Q: The target is a DUF465 domain-containing protein from Roseobacteraceae.

Target sequence: MSHVPHELAEDFPAQSDLIGRLSAEDPDFASLAEEYSTLNVRVYQADTYERPMEDLAEHELKKRRAFLKDEIYRRLVEA

Starting nanobody, numbered sequentially along the chain: QVQLQESGGGLVQAGGSLRLSCAASGRTFNDYEFGWFRQAPGTEREFVAAIIAKIDFAYYADSVKGRFTISIDKAKNTVYLQMNSLKPEDTAVYYCAANNILYGKGYFDYWGQGTQVTVSS

All structures and outcomes here come from computer prediction, not from laboratory measurement.

The first mutant changes the binder's Gly106 to Asp, in CDR3, where the glycine backbone hydrogen-bonds to the target's Arg51. What happens?

A: The edit is predicted to be beneficial, and this mutant becomes the working design. Asp106 only grazes Arg51. Elsewhere, the binder's Ile52 settles against the target's Arg42, and its Asp62 comes near the like-charged Glu54 of the target. The aspartate may restrain the loop or attract Arg51 from a distance, but its own contacts don't explain the gain.

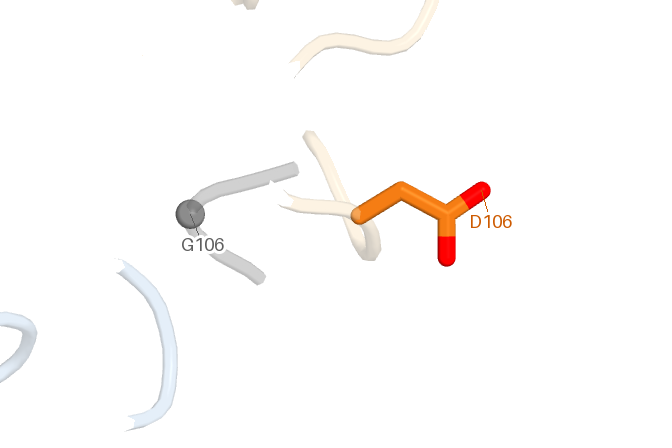
Gly106 to Asp, with the old binder laid onto the new pose and no target residue near enough to draw; close-ups show the old side chain gray, the new one orange and target residues blue. Throughout, dashed lines are the polar contacts of just the one model drawn; a bond that most other predictions lack is treated as absent in the text.

Q: In CDR2, Ile55 rests on the target's Glu35 and Leu39, and its backbone hydrogen-bonds to Arg64. What about Ile55 to Gln?

A: This mutant is expected to be a much weaker binder, and no reliable binding arrangement emerges. A polar amide is probably a poor partner for the nonpolar Leu39.

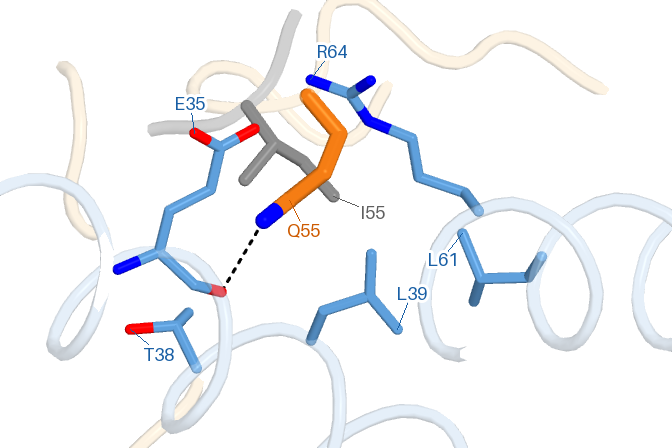
Ile55 to Gln, with the target's Glu35, Thr38, Leu39, Leu61 and Arg64.

Q: Asn99 in CDR3 lies against the target's Arg51 and hydrogen-bonds to it. How does Asn99 to Leu fare?

A: The predicted effect is negative. The binder shifts, leaving Leu99 only brushing the target's Arg42. Some contacts form, including a salt bridge from the binder's Lys65 to Glu60, but its Glu33 loses a salt bridge to Arg51 and its Ile52 leaves Arg42 and Leu61. Leucine's side chain cannot hydrogen-bond, which likely loosens the hold on Arg51.

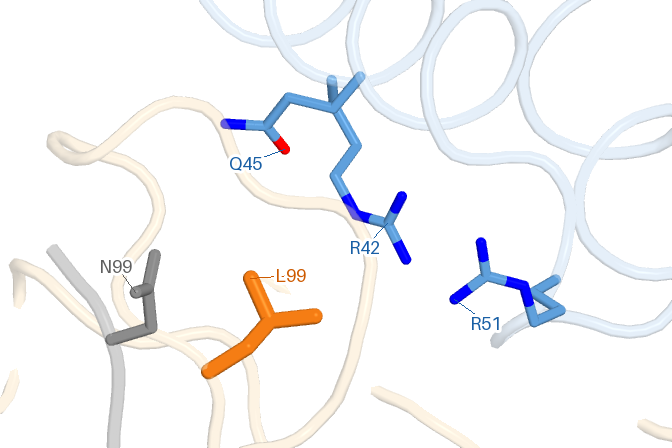
Asn99 to Leu, beside the target's Arg42, Gln45 and Arg51.

Q: Phe57 in CDR2 sits against the target's Glu60 and Leu61. What does Phe57 to Tyr do?

A: It is predicted to be strongly deleterious. The complex can no longer be placed with confidence, so there are no new contacts to interpret. The added hydroxyl may lack room, or be costly to bury beside Leu61.

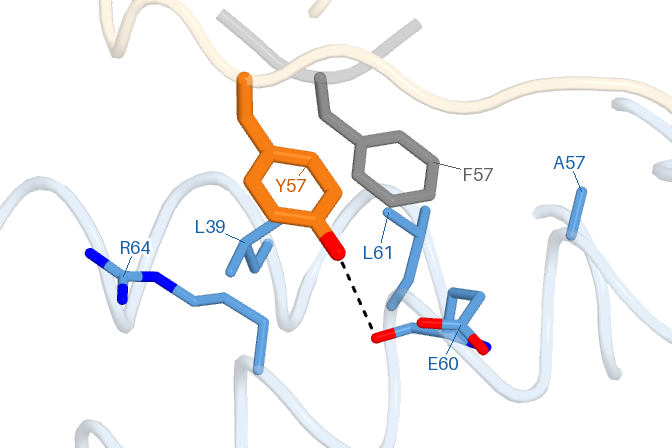
Phe57 to Tyr, with the target's Leu39, Ala57, Glu60, Leu61 and Arg64.

Q: Leu102 in CDR3 touches the target's Val41. And Leu102 to Phe?

A: This mutant is predicted to bind more tightly and takes over as the working design. Phe102 keeps Val41 and also covers Ser37 and Thr38. The broad, flat ring seems to span neighboring turns of the target's helix in a way that leucine does not.

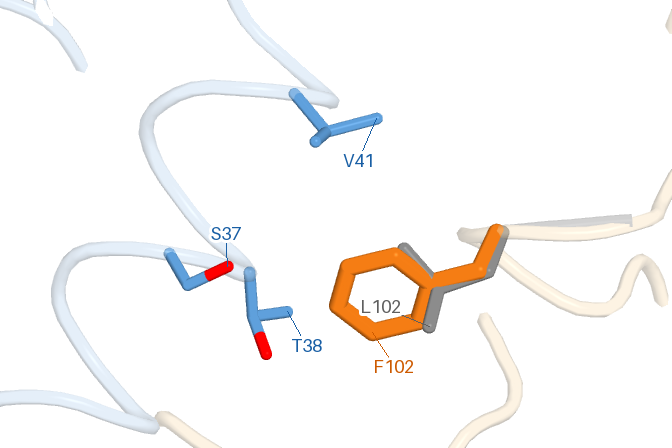
Leu102 to Phe, with the target's Ser37, Thr38 and Val41.

Q: Back at the binder's Phe57, still against the target's Glu60 and Leu61, what comes of Phe57 to His?

A: It is expected to be a far weaker binder, with no dependable placement on the target. Histidine is smaller than phenylalanine and tyrosine is larger, but both add polar atoms, which suggests that this spot needs a nonpolar ring.

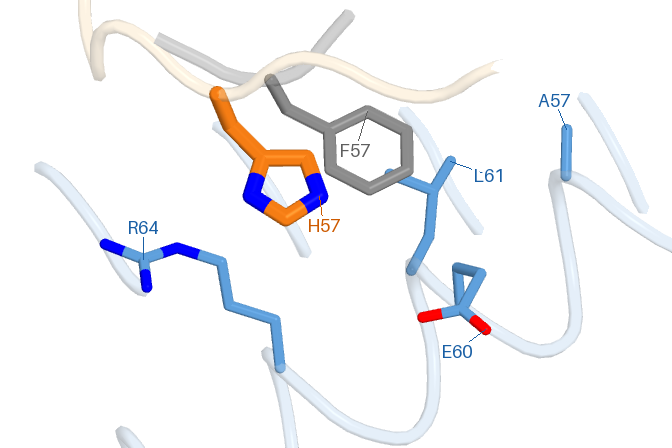
Phe57 to His, with the target's Ala57, Glu60, Leu61 and Arg64.

Q: Phe108 in CDR3 makes only glancing contact with the target's Arg51. What is predicted for Phe108 to Ser?

A: The edit is predicted to be deleterious. Ser108 has no lasting contact with the target, and its neighbor Tyr107 loses a backbone hydrogen bond to Arg51. The phenylalanine may act indirectly, by holding the loop in shape.

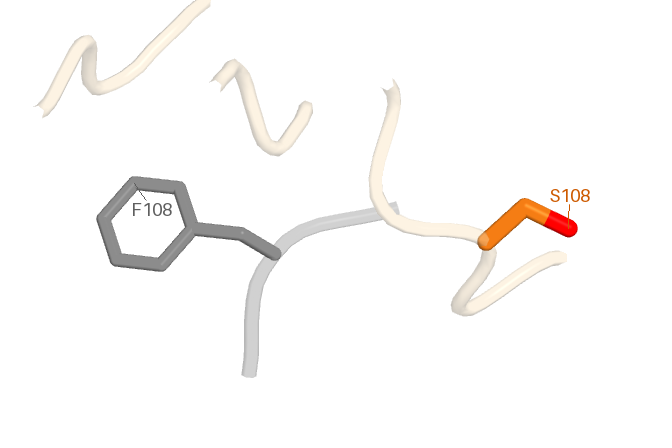
Phe108 to Ser, with the old binder laid onto the new pose and no target residue near enough to draw.

Q: The next mutant changes Asn99 to Gly, at the residue that leans on and hydrogen-bonds to the target's Arg51. How does it compare?

A: It is predicted to bind more weakly than the working design. Gly99 hardly reaches Arg51. The binder's Tyr107 gains a hydrogen bond to the backbone of the target's Pro52, while its Lys54 comes off Glu35. Glycine and leucine both give up the asparagine's hydrogen bond, the likely common cause.

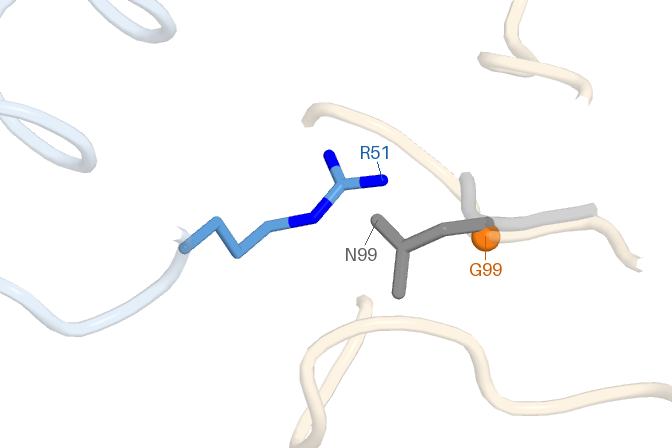
Asn99 to Gly, beside the target's Arg51.

Q: Phe102 covers the target's Ser37, Thr38 and Val41. What about Phe102 to Ile?

A: The predicted effect is strongly negative. Ile102 makes no consistent contact with the target. Being nonpolar is apparently not enough: isoleucine branches close to the backbone and probably lacks the reach to lie across the helix.

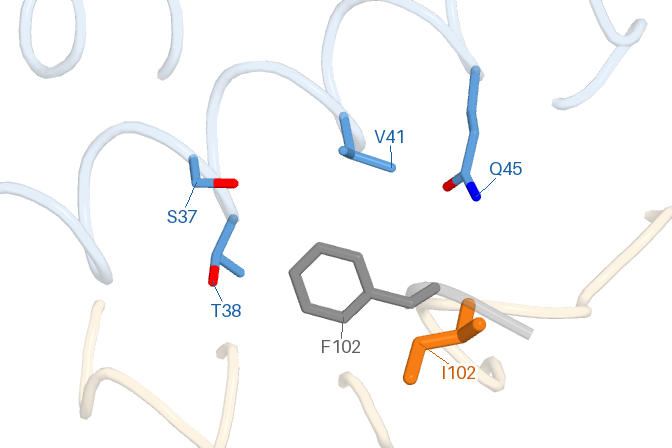
Phe102 to Ile, with the target's Ser37, Thr38, Val41 and Gln45.

Q: Tyr59 in CDR2 hydrogen-bonds to the target's Arg42 and rests on Met53 and Ala57. What follows from Tyr59 to His?

A: This mutant is expected to be a stronger binder, so the edit is carried forward. His59 stays on Met53 and Ala57 without the bond to Arg42, and the binder's framework residue Lys65 gains a salt bridge to the target's Glu54. The smaller ring may let this edge of the binder settle closer, and the lost hydrogen bond appears dispensable.

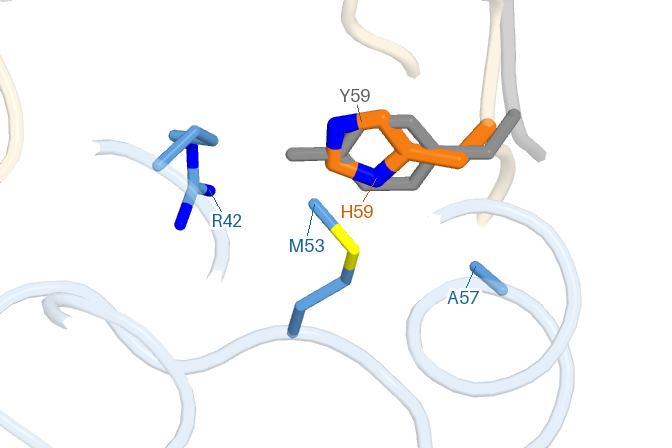
Tyr59 to His, with the target's Arg42, Met53 and Ala57.

Q: With Phe102 still lying across the target's Ser37, Thr38 and Val41, how does Phe102 to Thr fare?

A: It is predicted to bind much more weakly. Thr102 keeps no stable contact, and the binder moves. Its Phe47, Lys54 and Ile55 find new packing, but its Glu33 loses the salt bridge to Arg51, Ile52 leaves Leu61 and Lys54 leaves Glu35. Threonine branches like isoleucine and is shorter still, so it probably cannot anchor the loop on the helix.

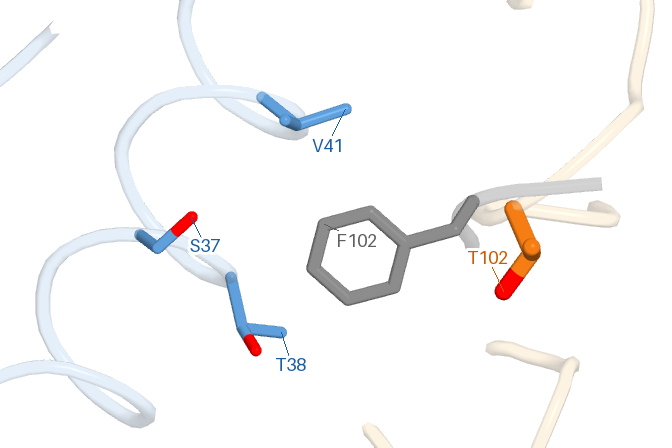
Phe102 to Thr, with the target's Ser37, Thr38 and Val41.

Q: What happens with Phe108 to Leu, where the ring just skims the target's Arg51?

A: The edit is predicted to be highly deleterious. Leu108 stays clear of the target, and the binder's Tyr107 loses both its backbone hydrogen bond to Arg51 and its packing on Arg51 and Pro52. Serine disturbs the same neighbor, so positioning Tyr107 seems to depend on the ring, and a nonpolar chain is no substitute.

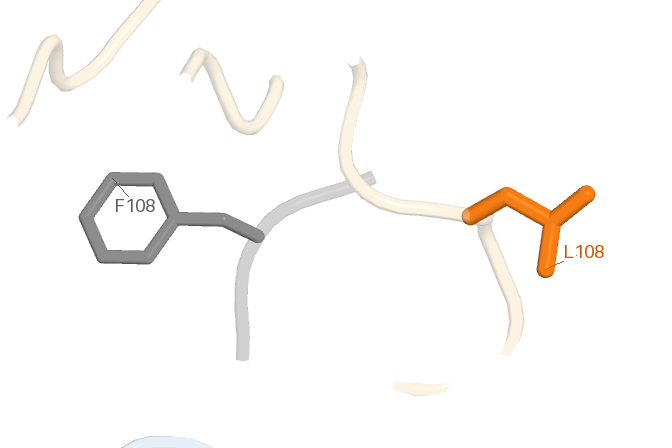
Phe108 to Leu, with the old binder laid onto the new pose and no target residue near enough to draw.

Q: Asp106 is in marginal contact with the target's Arg51. What about Asp106 to Glu?

A: The edit is predicted to be neutral, and the working design keeps aspartate. Glu106 likewise only grazes Arg51. The charge is unchanged, and with no close fit to preserve, the extra length probably matters little.

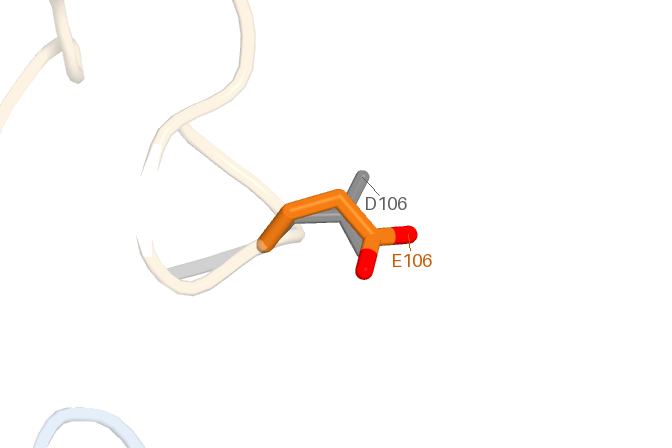
Asp106 to Glu, with no target residue near enough to draw.

Q: Ile52 in CDR2 nestles against the target's Arg42 and Leu61. What does Ile52 to Glu do?

A: The predicted effect is large and negative, and the binder's position becomes uncertain. A carboxylate might seem a good match for Arg42, but it would also put a charge against Leu61, where shedding water is probably too costly.

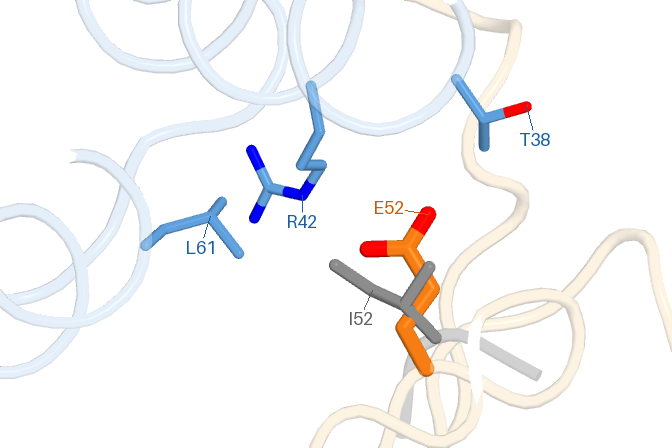
Ile52 to Glu, with the target's Thr38, Arg42 and Leu61.

Q: Tyr107 in CDR3 lies on the target's Arg51 and Pro52, with a backbone hydrogen bond to Arg51. And Tyr107 to Phe?

A: This mutant is expected to be a weaker binder. Phe107 keeps the same packing and backbone bond, so the contacts leave the loss unexplained, though the missing hydroxyl is the only chemical difference.

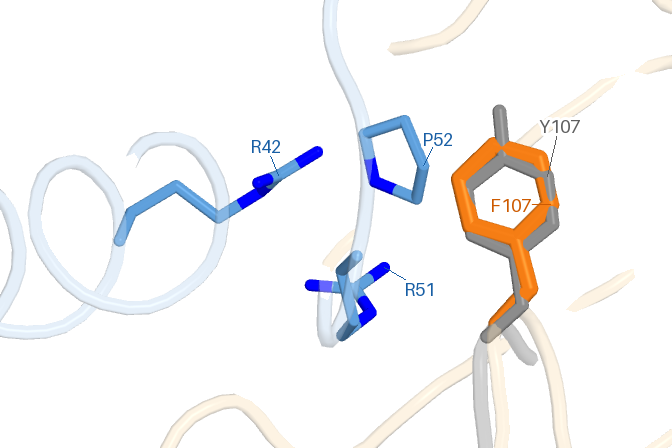
Tyr107 to Phe, with the target's Arg42, Arg51 and Pro52.

Q: Returning to Ile52, which touches the target's Arg42 and Leu61, what comes of Ile52 to Phe?

A: It is predicted to bind far more weakly, and no trustworthy complex emerges. The ring is nonpolar but may be too bulky. Together with the glutamate result, this suggests a snug site suited to a compact, uncharged side chain.

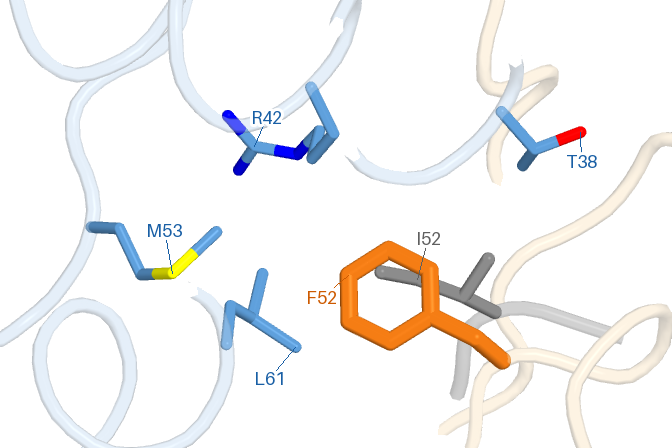
Ile52 to Phe, with the target's Thr38, Arg42, Met53 and Leu61.

Q: How does Phe102 to Tyr fare, at the ring spanning the target's Ser37, Thr38 and Val41?

A: It is predicted to be strongly deleterious. Tyr102 stays on Val41 and hydrogen-bonds to Thr38, but no longer packs against Ser37 or Thr38. Accommodating the hydroxyl may tilt the ring off the helix, at a cost the new bond does not repay.

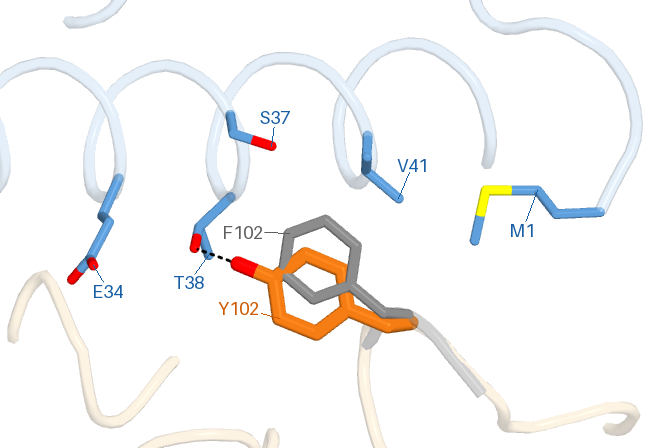
Phe102 to Tyr, with the target's Met1, Glu34, Ser37, Thr38 and Val41.

Q: Lys105 in CDR3 has no persistent target contact in the working design. What about Lys105 to Arg?

A: This mutant is expected to be a much weaker binder. Arg105 makes no lasting contact either, and the binder's Glu33 loses its packing on the target's Arg42. Those changes hardly account for so large an effect, so the cause is unclear.

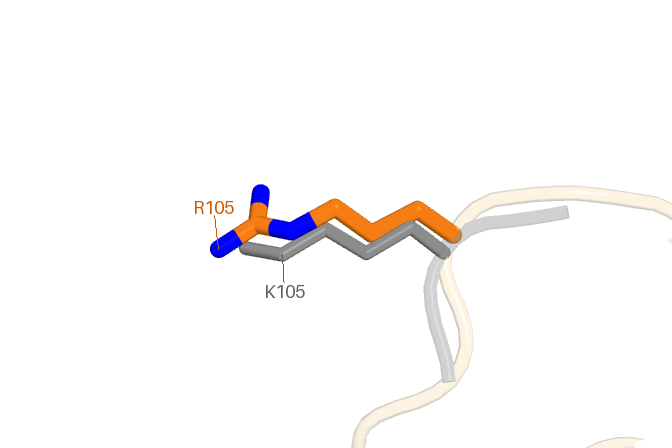
Lys105 to Arg, with no target residue near enough to draw.

Q: Ile55 still touches the target's Glu35 and Leu39, with its backbone bonded to Arg64. What does Ile55 to Leu do?

A: Predicted binding is about the same, and isoleucine stays. Leu55 keeps those contacts and adds packing on Thr38 and Arg64. The binder gains other contacts, including a hydrogen bond from His59 to the target's Glu54, but its Glu33 no longer packs on Arg42 and its Ile52 leaves Leu61. The changes seem to cancel, and unlike glutamine, leucine preserves a nonpolar surface against Leu39.

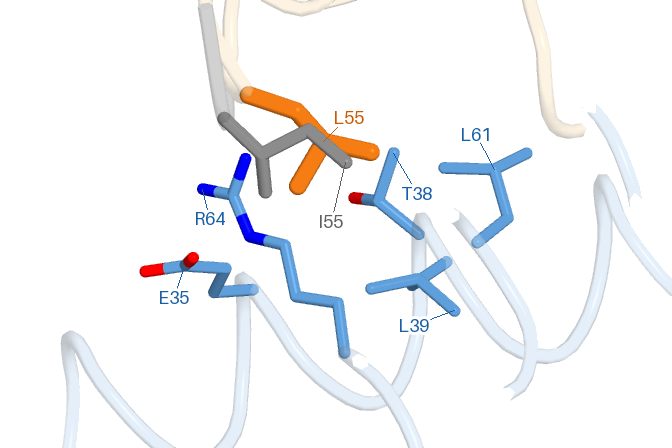
Ile55 to Leu, with the target's Glu35, Thr38, Leu39, Leu61 and Arg64.

Q: Which design comes out best overall?

A: The one combining Gly106 to Asp, Leu102 to Phe and Tyr59 to His. It is predicted to bind much more tightly than the starting nanobody, with a confidently modelled interface.

Final sequence: QVQLQESGGGLVQAGGSLRLSCAASGRTFNDYEFGWFRQAPGTEREFVAAIIAKIDFAHYADSVKGRFTISIDKAKNTVYLQMNSLKPEDTAVYYCAANNIFYGKDYFDYWGQGTQVTVSS

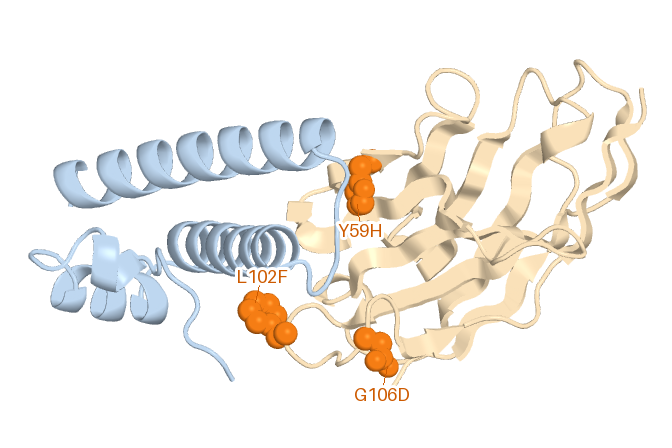
The whole final complex, with the target pale blue, the binder pale orange and the side chains that differ from the start as orange spheres.

Q: What does this target want from a binder?

A: The predictions favor closely fitted nonpolar side chains on its helices. In CDR2, that means Ile52 against the target's Arg42 and Leu61, Ile55 or Leu55 against Leu39, and Phe57 against Glu60 and Leu61. In CDR3, it means Phe102 across Ser37, Thr38 and Val41.

Around the target's Arg51, they favor the binder's hydrogen-bonding Asn99, Tyr107 with its hydroxyl, Phe108 as a likely support, and either acid at position 106. Histidine is preferred to tyrosine at binder position 59, over Met53 and Ala57. Modelled salt bridges join the binder's Glu33 to Arg42 and Arg51, Lys54 to Glu34 and Lys65 to Glu54, and the backbone of its Ile101 bonds to Gln45, though no edit tests those residues directly.

The predictions argue against polar groups at binder positions 52, 55, 57 and 102, a bulky ring at 52, and side chains that branch near the backbone at 102. They also favor keeping Phe108 and Lys105, where replacements weaken predicted binding even though these residues have little or no contact with the target.